# Fitting a minibinder to a strand edge and an aromatic patch

An exposed β-strand edge offers backbone hydrogen bonds, while a patch of aromatic and methionine side chains calls for nonpolar partners of matching shape. The site on this DUF6314 domain-containing protein from Rhodobacterales presented both, and a 67-residue minibinder had to meet them with a single fold.

Target sequence: MAATPVNLDLWSFEGRWQLTRVVENAVGPNMTLSGTATFSRHEDGLMLVEEGTLEVAGQPPMQGSQRYIWRPDGDQIATFFADGRDFFRFRPDGEIAAAHWCSPDQYDVVMDFTHWPEWRATWTVKGPRKDYVMRSHYRRA

Starting binder: MTLLILVVDPGQVITYTRDDDDDERVTLYVDRDEDGDVVITDEDGEELERIPAEDASPFMFVEVEVR

Predicted structure:
């Protein structure tokens, strides 16, 4: 592997991505998502729409969609839920780690941009009633 | 009555087919109300589940009873 150093910023994400996601859950059901992530211009940043087919064993397949807002913040990207609440911030460079505390649960993410334009995000979520890992893989559509 | 396990955030729309024989499509909406609670409703506006604002978190796994 040759990780080509690229100067990624918020605008590098603009466009359409194929998304696969797997949730490995220690205290509940596993889940998968197959679909798309689309980043489009919105105000001073991008709106991220993730949508696709959600599968949980023993349930009918479901179609779901979800929105986030990404904005520039110096050399970082600030992310927000659709209603404007803060989520997390990260620098899109190499392999990075960030965290989000939502009492009583700890949300940790590792993001890997070293194989751009393929990139990944792995969330580890732990709390009194939560124990799962969510792995997301993004590839240009 | 069907119990579904959902991963929810406000602004989400989830659709599935309830009964293949009837071909009935069910849509669930996940929204945040005036008090900051996360509320899951059906197409008729019936509240199926509510998570108090202080308990709401990203990517919540929620059991929802659907008629």
């Amino acid at each position: 592997m040759a990780a080509t150093p690229v100067n990624l910023d918020l605008w590098s994400f603009e466009g359409r991505w194929q998304l696969t996601r797997v949730v490995e859950n220690a205290v509940g059901p596993n889940m998968t998502l197959s679909g798309t992530a689309t980043f489009s211009r919105h105000e001073d940043g991008l709106m991220l729409v993730e949508e696709g087919t959600l599968e949980v064993a023993g349930q009918p397949p479901m179609q779901g969609s979800q929105r986030y807002i990404w904005r520039p913040d110096g050399d970082q990207i600030a992310t927000f839920f659709a209603d404007g609440r803060d989520f997390f911030r990260f620098r899109p460079d190499g392999e990075i780690a960030a965290a989000h505390w939502c009492s009583p649960d700890q949300y940790d993410v590792v993001m890997d941009f070293t194989h751009w334009p393929e990139w990944r995000a792995t969330w580890t979520v732990k709390g009194p009633r939560k124990d799962y890992v969510m792995r997301s893989h993004y590839r240009r559509a | 009555m069907t119990l579904l396990i959902l991963v929810v955030d406000p602004g989400q729309v989830i659709t599935y087919t309830r009964d293949d024989d009837d071909d009935e499509r069910v849509t669930l909406y996940v929204d945040r109300d005036e008090d900051g609670d996360v509320v899951i409703t059906d197409e008729d506006g019936e509240e199926l589940e509510r998570i108090p604002a202080e308990d709401a978190s990203p990517f919540m796994f929620v059991e929802v009873e659907v008629r």

All structures and binding outcomes here were computed, not measured, and may be mistaken. Each mutant was made from the current lead, the best design up to that point, and compared with it. Residues belong to the binder unless marked as the target's.

## F59M and F61W

F59 lay against target F87, Y107, W123 and M134, and F61 against target V23 and Y132. Predicted affinity rose, and this mutant became the current lead. M59 kept its neighbours except target F87, while W61 also reached target P29. Methionine's flexibility or tryptophan's broader ring may have improved the fit.

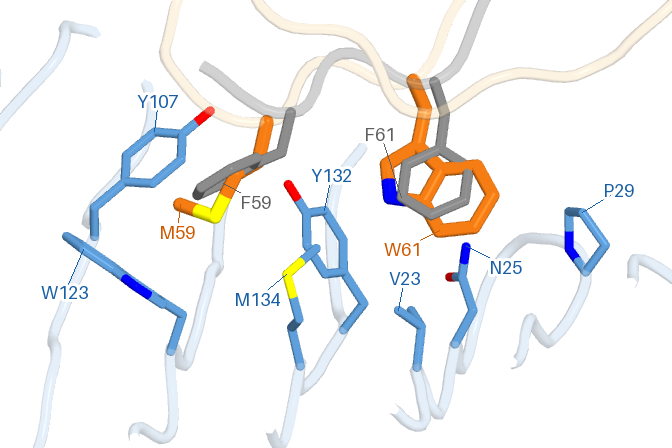
F59M and F61W near target P29, Y107, W123 and Y132, with old side chains gray, new ones orange and target residues blue. In every panel, a dashed line is a polar contact in that particular model; the description keeps to bonds found in a majority of the models.

## L6A and D35P

L6 rested on target M62, whereas D35 had no lasting partner. The modelled interface deteriorated. A6 touched target M31 instead, and L4 took over from I5 at target P29 and Q59, suggesting that the first strand had slipped.

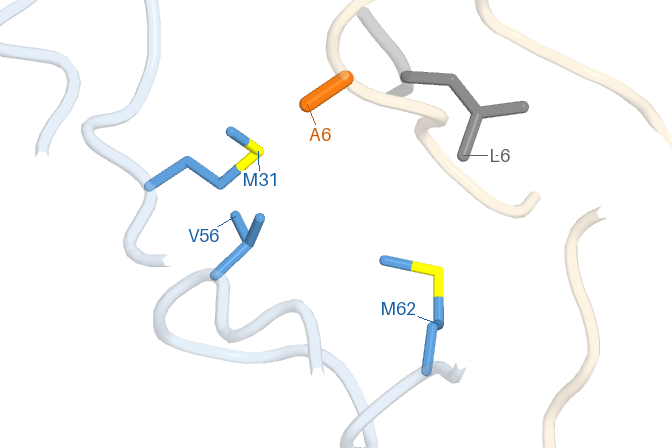
L6A beside target M31, V56 and M62.

## I5A and G11E

I5 touched target P29 and formed a backbone hydrogen bond with target Q59; G11 grazed target S65, Q66, R67 and A82. By the model, this mutant was less likely to bind. It could not be placed reliably, so no contacts explained the loss.

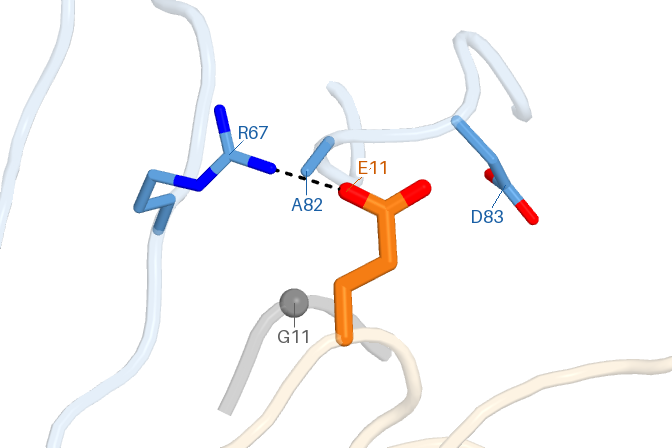
G11E near target R67, A82 and D83.

## D9E and W61M

D9 hydrogen-bonded to target Y68 and touched target F81, while W61 covered target V23, P29 and Y132. Predicted affinity fell, and the binding geometry became uncertain. The longer acid may have overshot its partner, or methionine may have replaced the flat ring poorly.

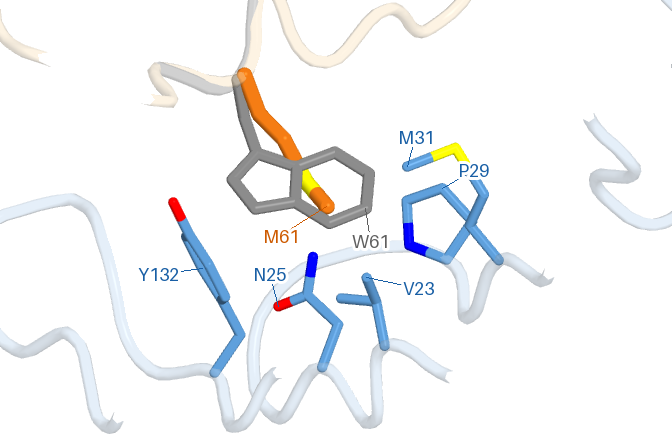
W61M among target V23, P29 and Y132.

## I5E and P10L

I5 leaned on target P29, and P10 brushed target R67, F81 and A82. The mutant was predicted to bind less well. E5 preserved the old contacts and L10 met target F81, but R32 stopped packing against target D83. Losing proline's rigidity may have unsettled the loop.

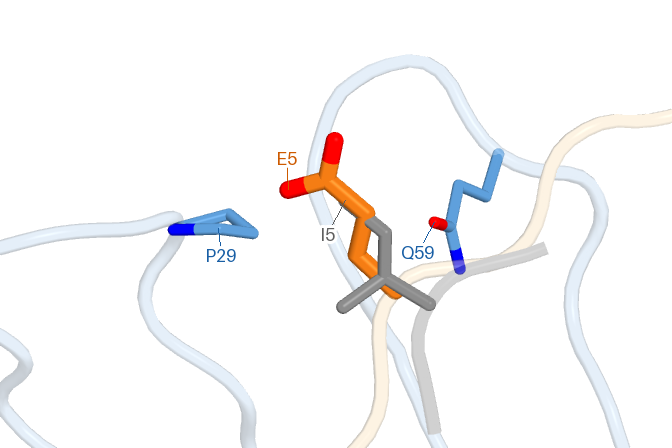
I5E beside target P29 and Q59.

## D35H and A56S

Both positions lay in loops, D35 without a steady contact and A56 just reaching target C102. The modelled interface worsened. Neither replacement found a new partner. S57 gained a hydrogen bond to target D105 while D9 lost its bond to target Y68, hinting at an indirect effect.

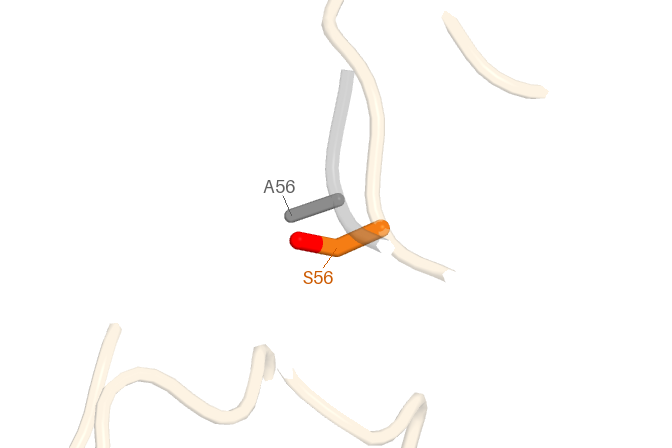
A56S, with no target residue close enough to draw.

## Y16T, D33S and P58G

Y16 touched target M62, D33 skimmed target R85, and P58 sat against target F87 and Y107. Binding became less likely, by the model, and no dependable arrangement emerged. Removing the tyrosine and proline rings plausibly cost packing and loop stiffness.

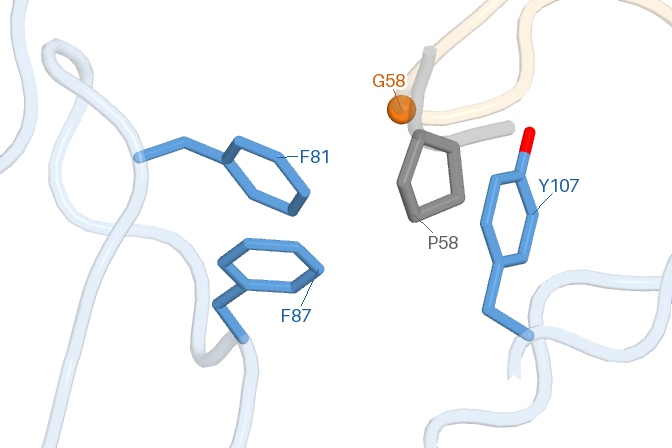
P58G near target F81, F87 and Y107.

## D9R, Q12N and S57A

D9 hydrogen-bonded to target Y68, Q12 lay along target Q66, and S57 hydrogen-bonded to target Y107 and K130. Predicted affinity fell sharply. The model gave no trustworthy complex, but reversing a charge and deleting a hydroxyl could have disrupted those bonds.

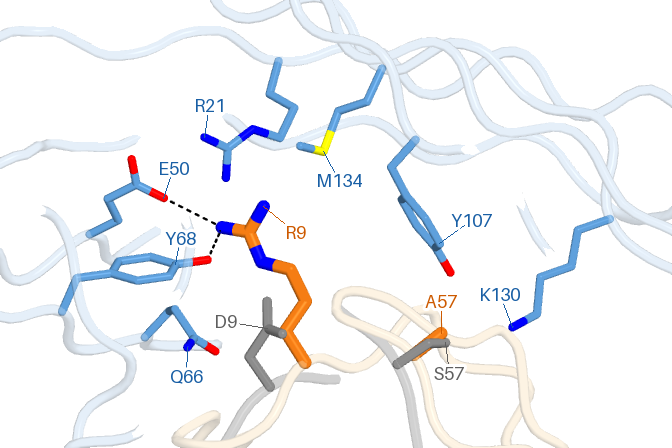
D9R and S57A with target Q66, Y68, Y107 and K130.

## I5T, Q12L and V13T

I5 contacted target P29 and Q59, Q12 touched target Q66, and V13 paired its backbone with that of target S65. The modelled interface improved greatly, making this mutant the current lead. The partners stayed the same, so contacts alone did not explain the gain. Leucine may have covered the methylenes of target Q66 better, while threonine kept the β-branching that suits strands.

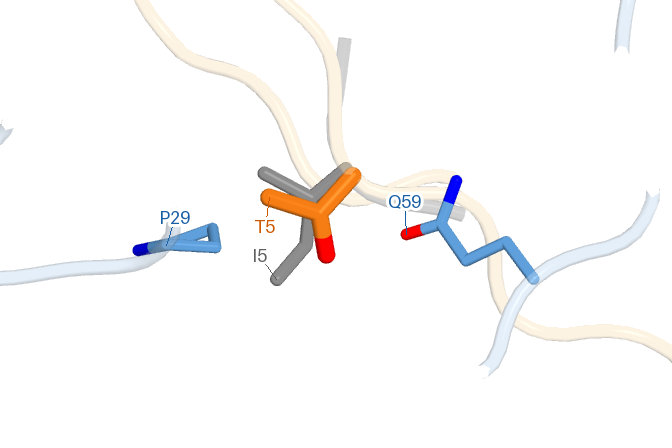
I5T beside target P29 and Q59.

## T13S and R32M

T13 paired with target S65, and R32 formed a salt bridge with target D83 near the like-charged target R85. Predicted affinity dropped. S13 kept the pairing and M32 still touched target R85, but the salt bridge was gone. That loss, or serine's weaker strand preference, could have been responsible.

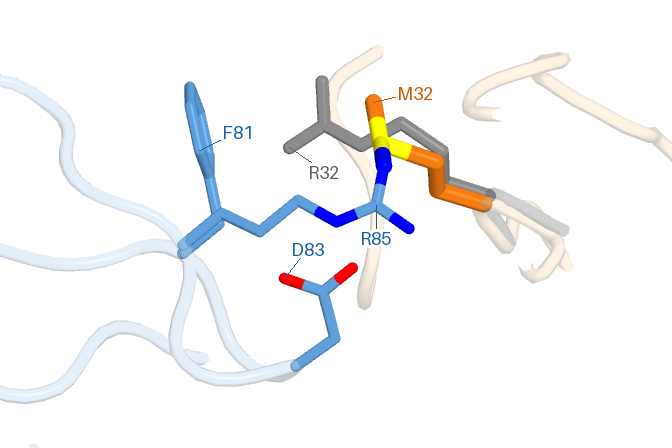
R32M near target F81, D83 and R85.

## L12Q and I14V

On the second strand, L12 rested against target Q66 and I14 against target M62. The model judged this mutant much less likely to bind. Those contacts survived and V14 added target L54, but P10 lost a backbone hydrogen bond to target Q66. The result was consistent with a benefit from leucine at 12, although I14V could also have contributed.

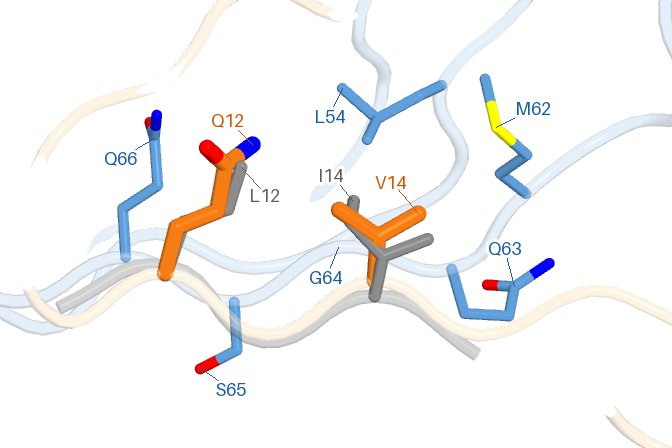
I14V and L12Q along target L54, M62 and Q66.

## V7L and T15S

V7 touched target M31, and T15 paired backbones with target Q63. Predicted affinity increased, and both changes passed into the current lead. S15 kept the pairing, while L7 spanned target M31 and M134. Its longer reach may have outweighed the contacts lost between W61 and target V23 and N25, and between L4 and target M62.

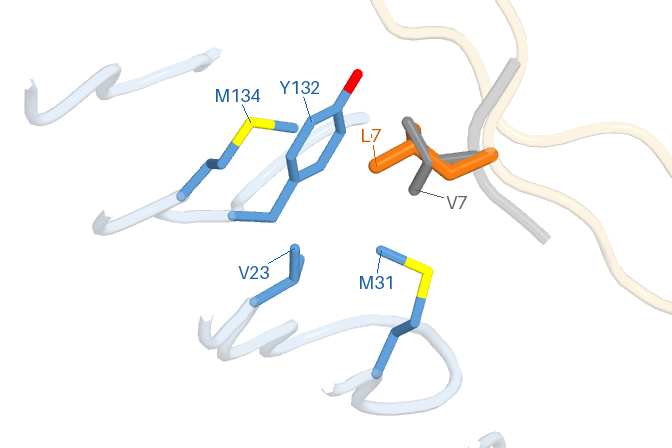
V7L among target V23, M31, Y132 and M134.

## R32E and P58E

R32 bridged to target D83, and P58 nestled among target F81, F87, C102 and Y107. The interface deteriorated in the model. E32 formed a salt bridge with target R85 but faced the like charge of target D83. E58 gained hydrogen bonds to target H100 and K130 while leaving target F87 and C102, perhaps a poor trade on so nonpolar a surface.

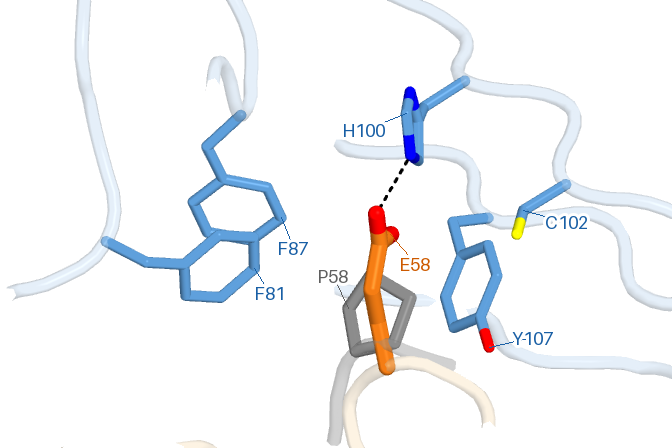
P58E among target F81, F87, H100 and Y107.

## L6M and P10I

L6 lay on target M62, and P10 made a backbone hydrogen bond to target Q66. A large fall in predicted affinity followed. I10 kept that bond and met target D83, but M6 only grazed target M62, and L4 left target Q59. Weaker first-strand packing or a looser loop was a plausible cause.

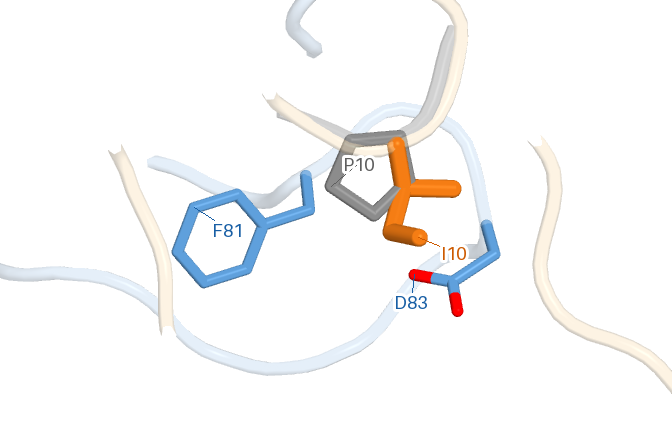
P10I near target F81 and D83.

## L7M, L12V and E34D

L7 contacted target M31 and M134, L12 touched target Q66, and E34 scarcely reached target R85. Modelled binding weakened. V12 kept its partner, but M7 lost target M31 and D34 had no steady contact. Backbone bonds from P10 to target Q66 and from D33 to target R85 also disappeared, suggesting that shape mattered even among chemically similar residues.

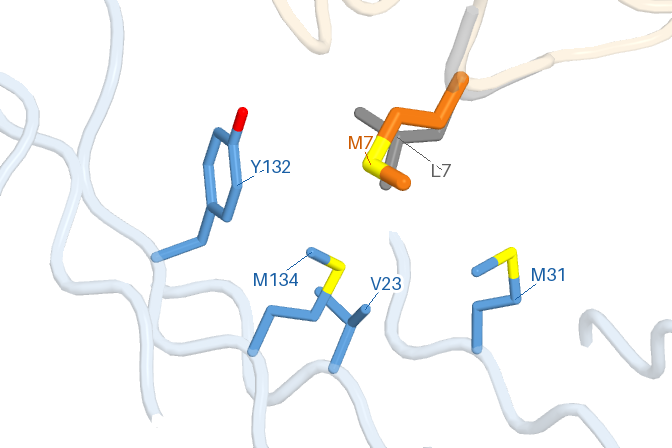
L7M near target M31 and M134.

## L7A and M59F

L7 and M59 shared target M134, with L7 also touching target M31 and M59 meeting target Y107 and W123. The modelled interface deteriorated badly. A7 held no stable contact, and F59 exchanged target W123 and M134 for target Y68, F81 and F87. Together the changes probably left target M134 poorly covered.

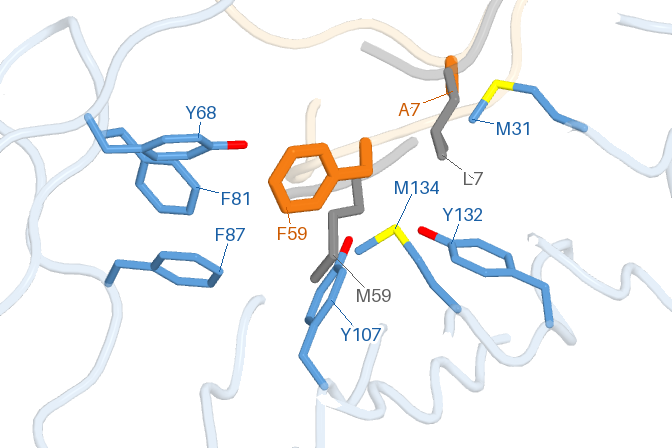
M59F and L7A among target M31, Y68, F81, F87 and M134.

## L6Y and L12Y

L6 sat against target M62 and L12 against target Q66. This mutant was far less likely to bind, by the model. Y12 spread across target G64, S65 and Q66, but Y6 lost steady contact and L4 left target Q59. The bulky rings may have displaced the first strand.

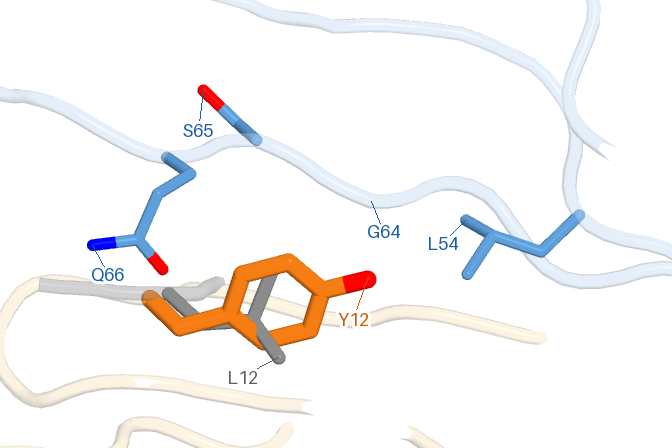
L12Y along target G64, S65 and Q66.

## L6W and S15N

L6 touched target M62, and S15 paired with target Q63. Predicted affinity declined. Both interactions persisted, but T5 lost target P29 and I14 lost target M62, possibly because tryptophan crowded its neighbours. Asparagine is also a weak strand former.

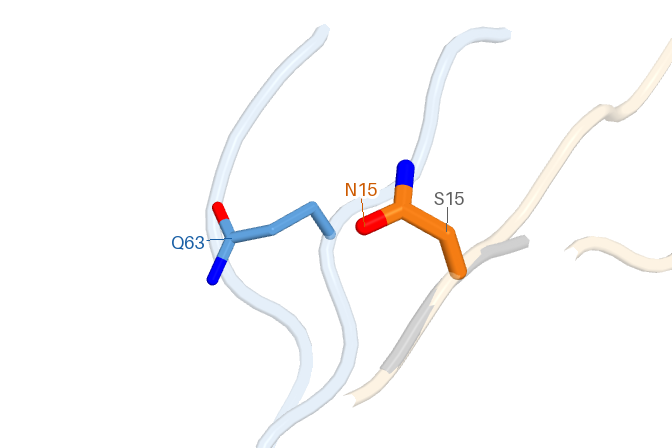
S15N beside target Q63.

## What this target wants from a binder

The best design carried I5T, V7L, Q12L, V13T, T15S, F59M and F61W. Its interface was modelled with confidence, and it was predicted to be far more likely to bind than the starting design.

Final binder: MTLLTLLVDPGLTISYTRDDDDDERVTLYVDRDEDGDVVITDEDGEELERIPAEDASPMMWVEVEVR

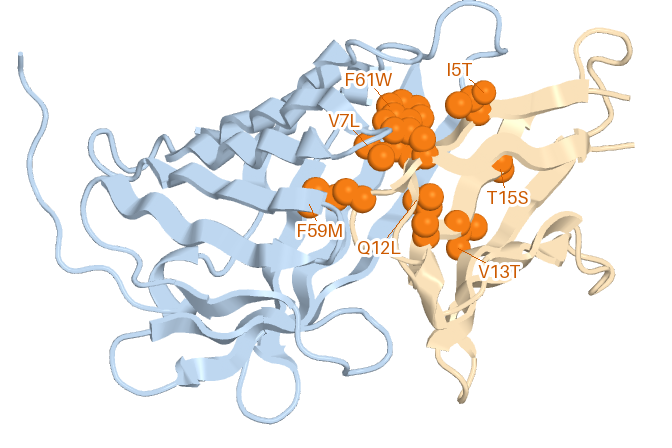
The final complex, with the target pale blue, the binder pale orange and changed side chains as orange spheres.

Because changes came in groups, preferences at single positions remained inferences. Along the strand edge, the predictions favored backbone pairing from T13 and S15 to target S65 and Q63. Leucine at 12 lay against target Q66, and L6, I14 and Y16 gathered around target M62.

On the nonpolar patch, they favored leucine at 7 spanning target M31 and M134, proline at 58 among the aromatic rings, methionine at 59 reaching target W123, and tryptophan at 61 against target P29 and Y132. The preferred polar anchors were aspartate at 9 for target Y68, arginine at 32 for target D83, and serine at 57 for target Y107 and K130.

The predictions disfavored mutants that replaced L6 with smaller, more flexible or aromatic side chains, shortened L7, removed P10 or P58, or altered those polar anchors. Added contacts often accompanied a weaker modelled interface, so each gain had to be weighed against what neighbouring residues lost.